Researcher: The target is thiamine diphosphokinase from Sneathia.

Target sequence: MDTKGEKMEITYVVFLNGVYPKNLDKLKEIVKDKRIICADGGTNTCFKMNLTPDLIIGDMDSVEKEVLEAYKGVKLIRSIREKDYTDFELALMYIEKEDILDVTTRFKDKKRIDKEKRVTPVLVVGATGNRVDMTLSNILKLQSNENMVFLTENFEYMRYIKLDKSTEVIKDLSGKTFSIIPITDLEKLDLKGFVYNLDGVDIDKSIGLVSNIVKDDRAYIYCKKGEMYLIHE

Starting minibinder: MKLIIRNYGNIFSIKVSGVDDDLQERLAKKAGEVSSDIMKGKKPGTYTYTKEEAIEELKKLIKENPTENKLEFLEILKEEK

Modelled complex:
């Protein structure tokens, strides 16, 4: 299967109810030209940034009345009747276009679009920084959504990868801070192109490889087997 | 054999399948080192190459600008066939 010449998938940003960067002008520049989905209190932040969402999801309890009035023409999906899915989960279901007419209906046994065809990441802001329980819950969703990237209040990008005798290539990040947080034990980890490199080292999952720095224009992460979060500036 | 490159922009995920473990490891590592040239000017997306398609693409890149990494990648690709 070859995606050469295909149009790029629509790029989405999801606004959640966590902590946002202080520099909202920088955030606004990063999210321009993206389709915006707001969940609950994330809607207030979108309004503060003078943006208009394409979709609002949630029970609206934490959205200010003036914001709801300003967005009265925006598509709204209320989740007040069923708690089978979080607002974040509903946003992700919408993006995958699985039953966009009724997101309260559970996806049962319909064939889904192959996840391997979706490469363009979904950007998520406001996923971290407030309550630890919500932060950890949101971070766990990265494991099931390989096309998802979090942007933190400090403008850090966080994503999940799984390596099985395979390589991750990091380009054009020279000088940036780069951390690897194991989810599983990492077997035969190679790091090349960083300030601190490794050559076929086994890493116990309890050991965070934090605050490395990308040295070269191209850096490489190889692992015989392992799952991890990548966090970089 | 298949070479799969998932292009996320600043990050490429490189996977090789349909070969034994030793060759898979060597190909994945060397493909990683050449991936920026393979993906030059390409939009984010998933790109899948058969062995023959990978060789053809690599020969074009070598003709344009030979490097040690490209030549080594070609040699490893030829080991399988």
């Amino acid at each position: 299967m070859d995606t050469k010449g295909e149009k790029m998938e629509i790029t989405y940003v999801v606004f959640l109810n966590g902590v946002y960067p202080k520099n909202l002008d920088k955030l606004k520049e990063i999210v321009k030209d993206k389709r915006i989905i707001c969940a609950d209190g994330g809607t207030n932040t979108c309004f503060k940034m003078n943006l208009t969402p394409d979709l609002i999801i949630g029970d609206m309890d934490s959205v200010e009345k003036e914001v709801l009035e300003a967005y009265k023409g925006v598509k709204l999906i209320r989740s007040i009747r069923e708690k089978d899915y979080t607002d974040f989960e509903l946003a992700l279901m919408y993006i995958e276009k699985e039953d966009i007419l009724d997101v309260t209906t559970r996806f049962k046994d319909k064939k889904r679009i192959d996840k391997e065809k979706r490469v363009t990441p979904v950007l998520v802001v406001g996923a971290t920084g407030n309550r630890v329980d919500m932060t950890l819950s949101n971070i766990l969703k990265l494991q099931s959504n390989e096309n998802m990237v979090f942007l933190t209040e400090n403008f850090e990008y966080m994503r999940y990868i799984k390596l099985d005798k395979s390589t991750e290539v990091i380009k054009d990040l020279s000088g940036k801070t780069f951390s690897i947080i194991p989810i599983t034990d990492l077997e035969k980890l190679d790091l090349k192109g960083f300030v601190y490199n490794l050559d076929g080292v086994d890493i116990d999952k309890s050991i965070g490889l934090v605050s490395n720095i990308v040295k070269d224009d191209r850096a490489y992460i190889y692992c015989k087997k392992g799952e991890m979060y990548l966090i970089h500036e | 054999m298949k070479l799969i490159i998932r292009n996320y922009g600043n990050i490429f995920s490189i996977k090789v399948s349909g070969v034994d473990d030793d060759l898979q490891e060597r190909l994945a590592k060397k493909a990683g080192e050449v991936s920026s040239d393979i993906m030059k000017g390409k939009k984010p997306g998933t790109y899948t190459y058969t062995k023959e398609e990978a060789i053809e693409e690599l020969k074009k890149l070598i003709k344009e600008n030979p490097t040690e990494n490209k030549l080594e990648f070609l040699e490893i690709l030829k080991e399988e066939k």

Modeller: Every structure and binding outcome here is predicted, not measured.

Researcher: Take N to G at binder position 10. This loop asparagine hydrogen-bonds to the backbone of target K171 through both its own backbone and its side chain. Would the candidate bind more weakly than the starting design, or more strongly?

Modeller: Far more weakly, by prediction, with no reliable placement on the target. Glycine cannot make the side-chain bond and may also loosen the loop.

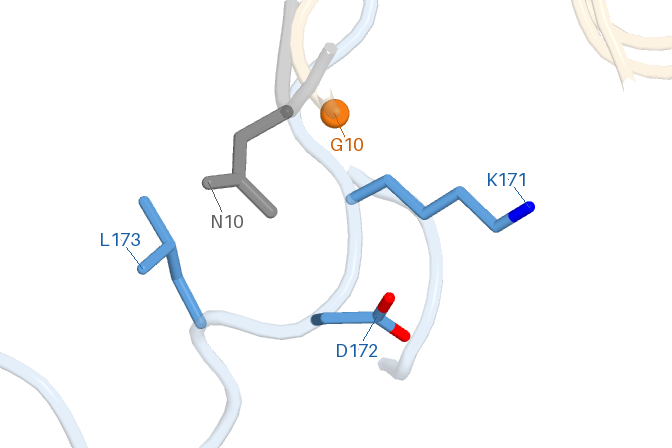
N to G at position 10 near target K171, D172 and L173, with the old side chain gray, the new residue orange and target residues blue. These views use one predicted model apiece and draw its polar contacts as dashes; some don't hold up in repeat predictions, and the text doesn't count them.

Researcher: Do R to K at 6, K to A at 15 and Q to M at 24 sacrifice binding? R6 forms a salt bridge with target E146, K15 grazes target S166, and Q24 bonds to the backbone of target D164 while resting against K165.

Modeller: Yes, predicted binding falls sharply, and the complex is uncertain. Lysine's shorter reach or methionine's lack of a polar amide could matter, but the effects can't be separated.

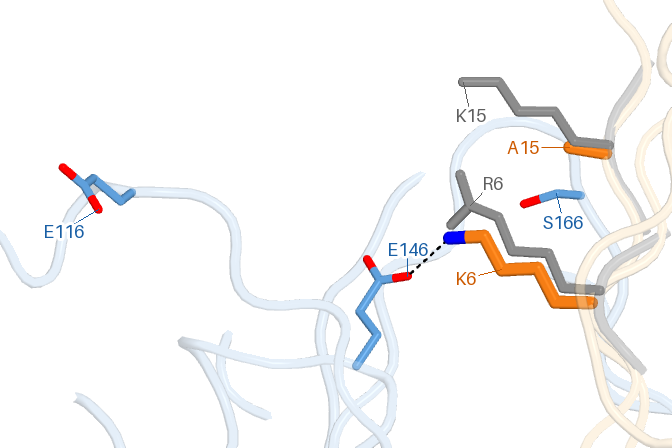
R to K at 6 and K to A at 15, with target E116, E146 and S166.

Researcher: Could Y to L at 8, A to I at 28 and Y to Q at 49 weaken the interaction? Y8 lies against target R159, A28's backbone bonds to target T167, and Y49 touches target K4.

Modeller: Yes, the modelled interaction is much weaker, with no clear docking position. Isoleucine may crowd a close approach, or the aromatic rings may be missed.

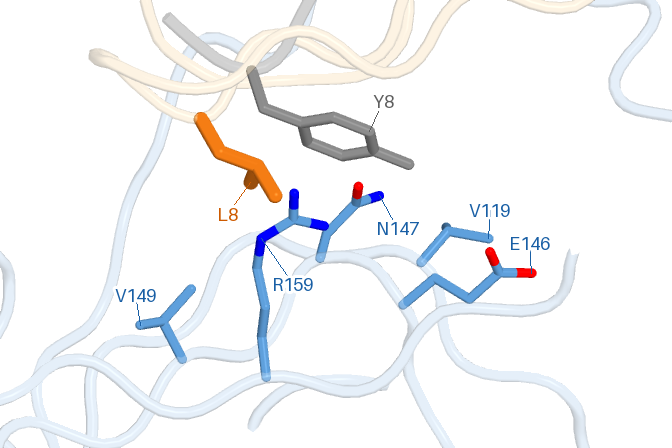
Y to L at 8, with target N147, R159 and their neighbours.

Researcher: What's your verdict on N to S at 10, replacing the asparagine that grips target K171: help, hindrance or neither?

Modeller: A large predicted hindrance. Serine keeps the backbone pairing and touches target L173, but the side-chain bond disappears, and binder E33 loses target K192 and Y220. New contacts elsewhere don't compensate. With glycine also faring badly, asparagine's amide probably matters.

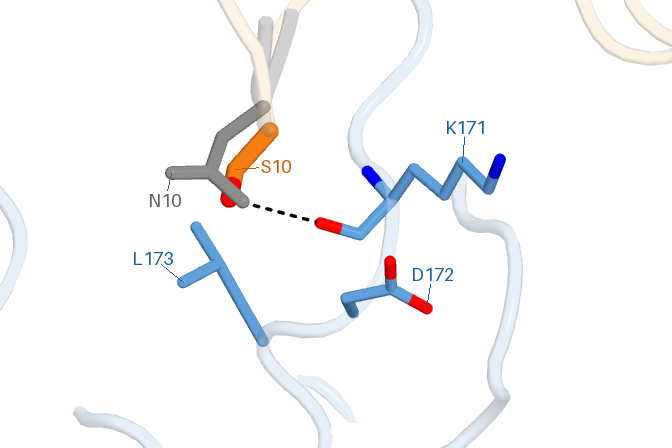
N to S at 10, with target K171, D172 and L173.

Researcher: What happens with K to V at 15, E to Q at 25 and E to D at 33? K15 skims target S166, E25 leans on target Y222, and E33 meets target Y220 and forms a salt bridge with K192.

Modeller: Predicted binding drops steeply, leaving no dependable arrangement. Two charges are removed and another pulled inward, but no single change can be blamed.

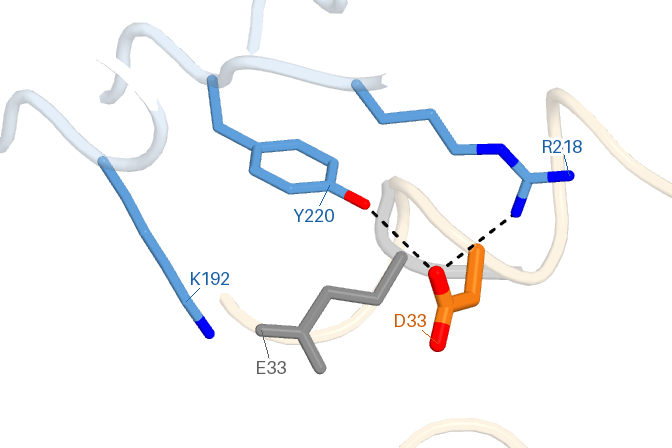
E to D at 33, with target K192, R218 and Y220.

Researcher: Consider N to A at 7, Q to M at 24 and Y to F at 49. N7 brushes target V119, Q24 bonds to target D164, and Y49 touches target K4. Weaker or stronger?

Modeller: Much weaker in the prediction, and the binder finds no convincing position. Both candidates with M24 fare badly, which casts suspicion on losing glutamine's hydrogen bond without isolating it.

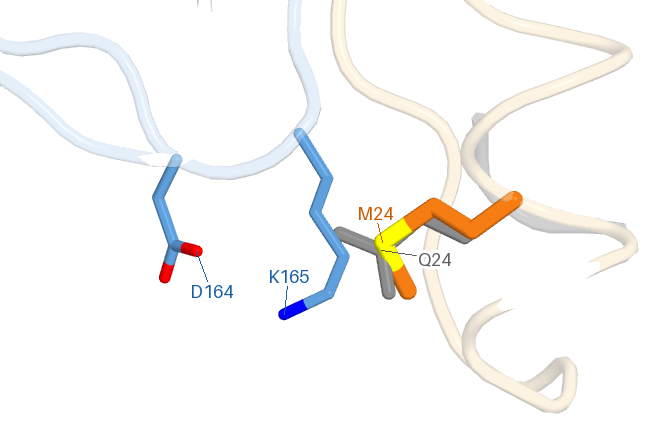
Q to M at 24, with target D164 and K165.

Researcher: Does K to G at 29 cost binding strength? This helix lysine pairs with target D190 and lies against Y222.

Modeller: Yes, the predicted cost is large, and the docking becomes unreliable. Glycine offers neither contact and tends to destabilize helices, so either effect could be responsible.

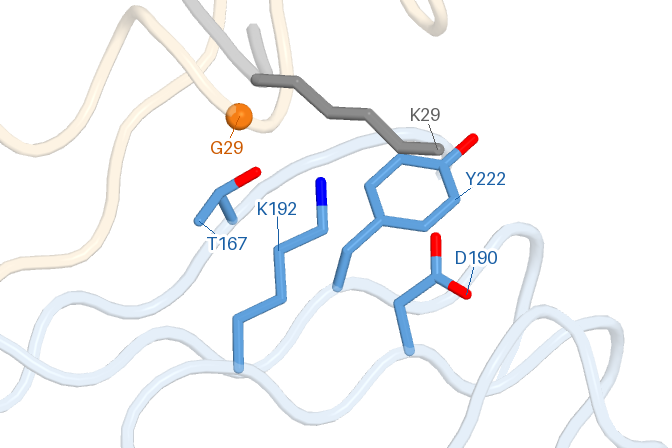
K to G at 29, with target T167, D190, K192 and Y222.

Researcher: Could R to W at 6, Q to D at 24 and E to K at 25 weaken things? The original residues engage target E146, D164 and K165, and Y222, respectively.

Modeller: Yes, a severe weakening is expected, with no trustworthy complex. Tryptophan cannot form the salt bridge, aspartate cannot donate glutamine's hydrogen bond, and position 25 reverses charge. Any could contribute.

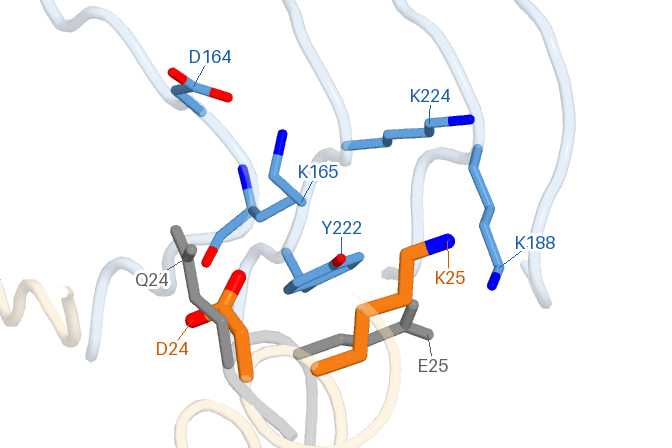
Q to D at 24 and E to K at 25, laid onto the earlier design's pose near target D164, K165 and Y222.

Researcher: Is F to I at 12 a help, a hindrance or neither? F12, in the binder's second strand, pairs backbones with target V169, and its ring touches V169 and K171.

Modeller: A predicted help, making this the current lead. The backbone pairing survives, though the ring's contacts go. Elsewhere, binder Y8 gains a hydrogen bond to target N147, E25 gains one to target Y222, and N10 reaches target L173. Isoleucine branches close to the backbone, which favors strands, and its smaller size may let the binder settle better.

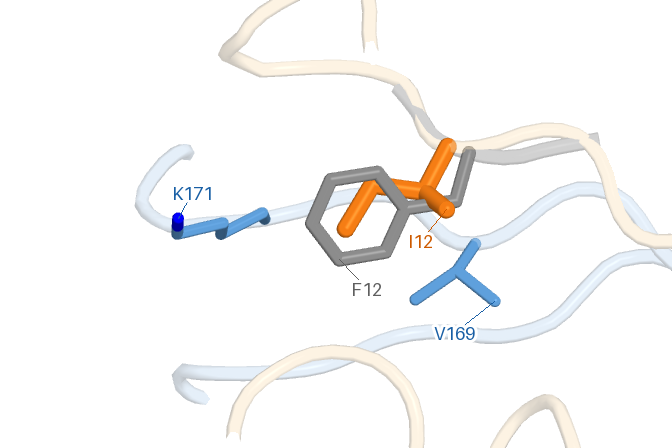
F to I at 12, with target V169 and K171.

Researcher: What if the current lead gets I to L at 76, a third-helix position with no lasting target contact?

Modeller: Predicted binding stays about level, so the change isn't kept. Leucine makes no lasting contact either, as expected for a similar side chain away from the interface.

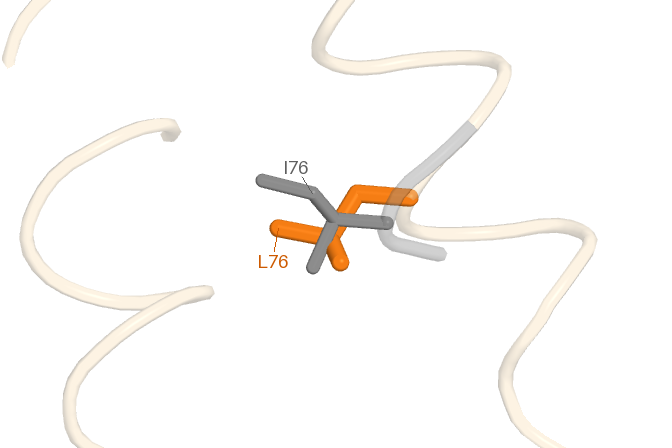
I to L at 76, with no target residue close enough to draw.

Researcher: Now Y to N at 8, I to T at 12 and D to N at 21. Y8 bonds to target N147 and touches R159, I12 pairs with target V169, and D21 has a salt bridge to target K165. Weaker than the current lead, or stronger?

Modeller: Probably neither; the predictions are roughly equal, and the current lead stays. N8 bonds instead to the backbone of target E9, and N21 touches K165 without the salt bridge. T12, branched like isoleucine, keeps the pairing and bonds to target K171, as does binder N7. The gains may offset the losses.

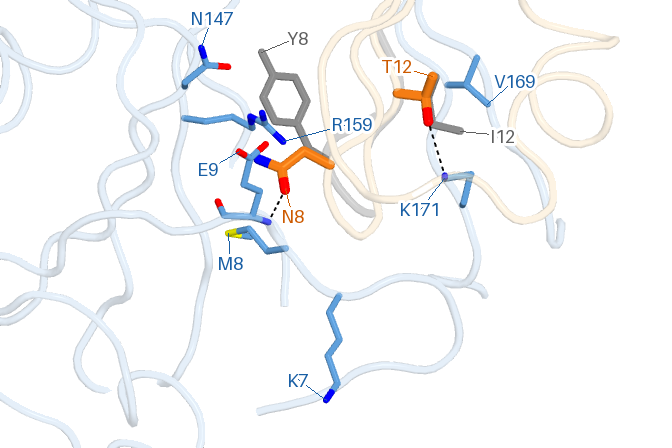
Y to N at 8 and I to T at 12, with target E9, N147, R159, V169 and K171.

Researcher: Does S to Q at 13 sacrifice anything? This strand serine hydrogen-bonds to target E168.

Modeller: Yes, a great deal of predicted strength. Yet glutamine keeps a bond to E168, lies against it and adds a bond to target E146, so the contacts don't explain the result. Perhaps this spot suits a short side chain.

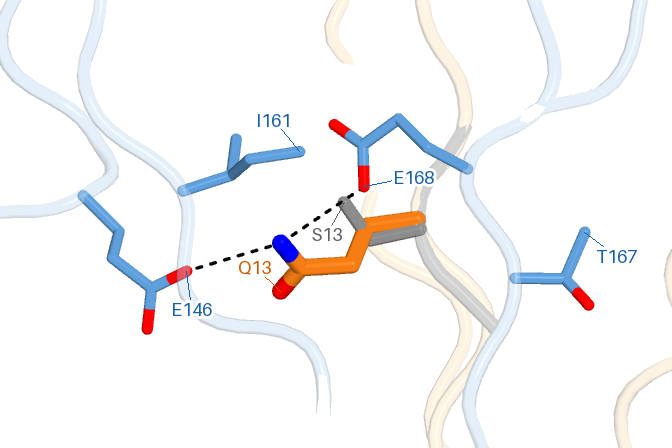
S to Q at 13, with target E146, I161, T167 and E168.

Researcher: Could S to A at 35, K to P at 43 and A to L at 54 weaken the interaction? S35 grazes target V169, K43 brushes target E6, and A54 has no lasting target contact.

Modeller: Unlikely; predicted binding is far stronger, and this becomes the current lead. P43 only skims target M8, while A35 and L54 make no lasting contact. The first helix adjusts: binder E25 meets target K165, A28 meets target Y222, and D37 forms a salt bridge with target R218, while binder K29 and E33 lose their salt bridges. The benefit may be indirect, through a steadier helix, loop or core, and no one change can take the credit.

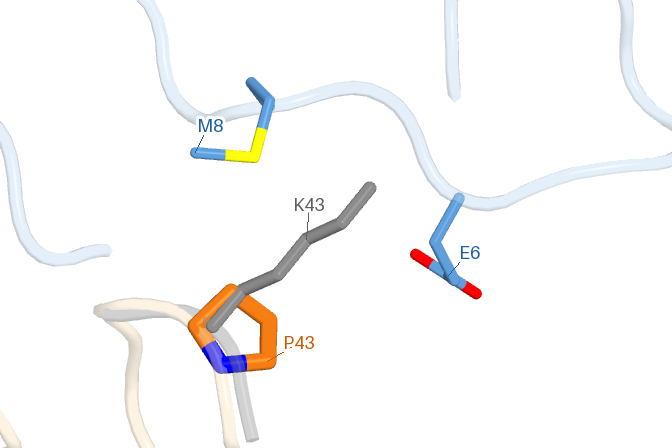
K to P at 43, with target E6 and M8.

Researcher: What's your verdict on R to E at 6, where arginine still pairs with target E146?

Modeller: A major hindrance to predicted binding. The new glutamate sits near E146, probably turning attraction into repulsion. Binder E25 and A28 also lose contacts with target Y222, and the return of binder K29's salt bridge to target D190 doesn't rescue it.

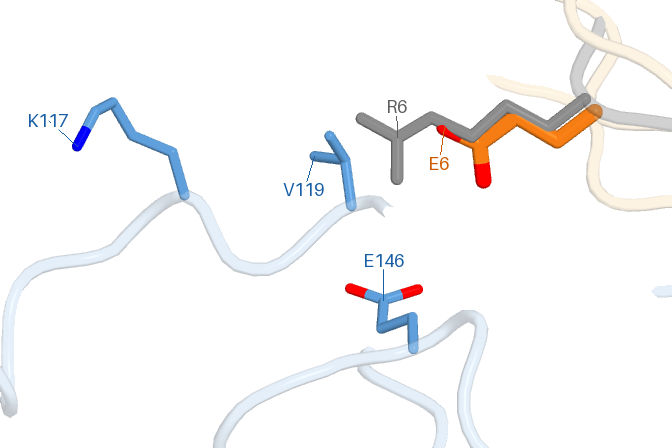
R to E at 6, with target K117, V119 and E146.

Researcher: What happens with I back to F at 12? In the current lead, isoleucine pairs with target V169 and nestles against it.

Modeller: Computed binding decreases greatly. The ring touches target K171 again, but binder E25 loses target K165 and A28 loses target Y222. As in the earlier comparison, the bulkier residue seems to hinder the fit elsewhere.

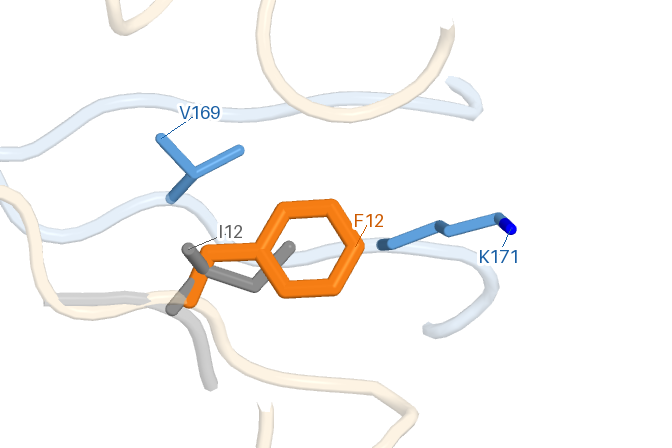
I to F at 12, with target V169 and K171.

Researcher: Take A to L at 28, K to I at 29 and P to N at 44. A28 sits against target S166 and Y222 and bonds to T167, K29 touches target Y222, and P44 has no lasting target contact. Weaker or stronger?

Modeller: Far weaker, the prediction says. L28 keeps only S166, while I29 and N44 hold nothing steadily. Binder D21, Q24 and E25 lose contacts around target D164 and K165. Extra bulk at 28 may push the helix away, consistent with the earlier isoleucine candidate, though neither isolates that position.

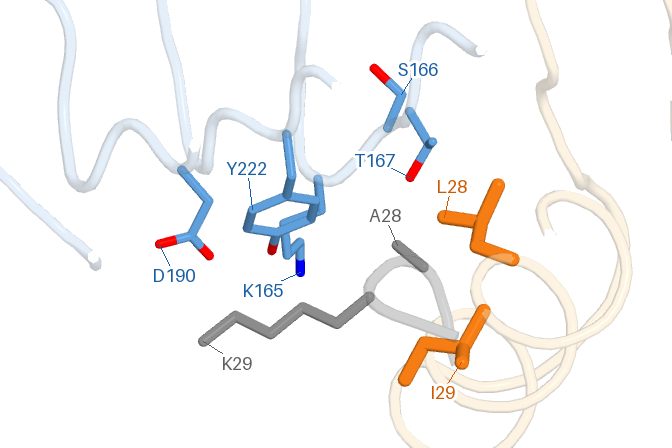
A to L at 28 and K to I at 29, with target S166, T167, D190 and Y222.

Researcher: Do R to E at 6, I to E at 11 and K to F at 29 sacrifice strength? R6 pairs with target E146, I11 lies across target R159, E168 and I170, and K29 touches target Y222.

Modeller: Yes, the predicted loss is large. E6 and E11 form salt bridges with target K117 and R159, but sit near the like charges of target E146 and E168. F29 spreads over target D190, K192, Y220 and Y222, while binder Y8 and N10 lose hydrogen bonds. Repulsion plausibly outweighs the gains, and E6 alone already fares badly.

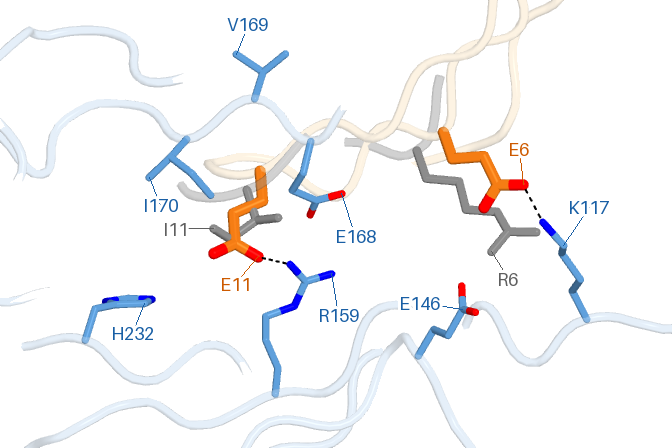
I to E at 11 and R to E at 6, with target K117, E146, R159, E168 and I170.

Researcher: Could R to F at 6, I to T at 12 and Q to L at 24 weaken the interaction? The old residues hold target E146, V169, and D164 and K165, respectively.

Modeller: Yes, it is predicted to weaken greatly, and the binder shifts. F6 lies against target I10, N147, V149 and R159, and L24 against target S166, T167 and Y222. T12 now pairs with target K171, whose bonds to binder N10 are lost. Since T12 is tolerated in an earlier candidate, losing the polar anchors at 6 and 24 is the likelier reason the strand slips.

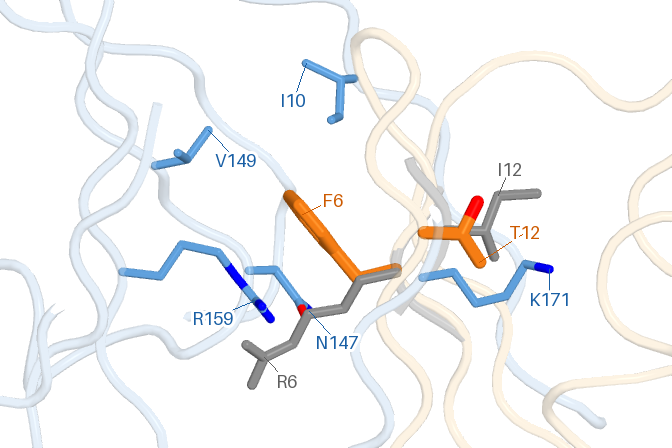
R to F at 6 and I to T at 12, with the old binder laid onto the new pose near target I10, N147, V149, R159 and K171.

Researcher: Which design is best overall?

Modeller: The one carrying F to I at 12, S to A at 35, K to P at 43 and A to L at 54. It is predicted to bind far better than the start, with a confidently modelled interface.

Final sequence: MKLIIRNYGNIISIKVSGVDDDLQERLAKKAGEVASDIMKGKPPGTYTYTKEELIEELKKLIKENPTENKLEFLEILKEEK

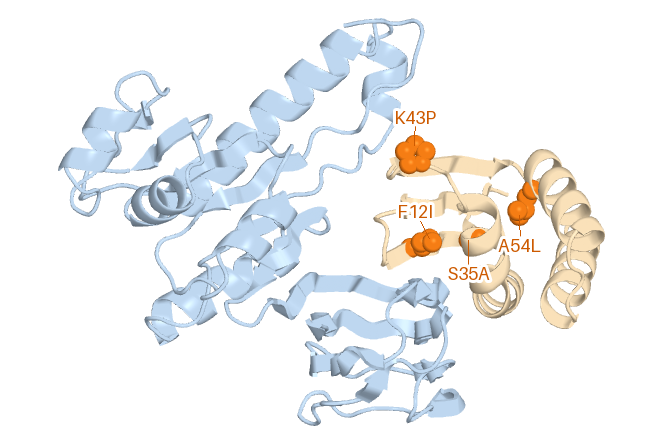
The final complex, with the target pale blue, the binder pale orange and side chains that differ from the start as orange spheres.

Researcher: What does this target want from a binder?

Modeller: The predictions favor backbone pairing along target T167, V169 and K171, through binder positions 14, 12 and 10. They prefer asparagine at 10, a compact branched residue at 12, serine at 13 facing target E168, and arginine at 6 opposite target E146. Isoleucine at 11 covers target I170.

On the first helix, they favor keeping glutamine at 24 for target D164's backbone, a small residue at 28, and glutamate at 25 and lysine at 29 against target Y222, with S36 and D37 meeting target R218. Most of that evidence comes from combined changes or modelled contacts, so it is less certain.

They disfavor negative charge beside target E146, phenylalanine at 12, glutamine at 13, and glycine at 10 or 29. Extra contacts alone don't ensure better predicted binding, and changes that hardly touch the target can still improve the fit.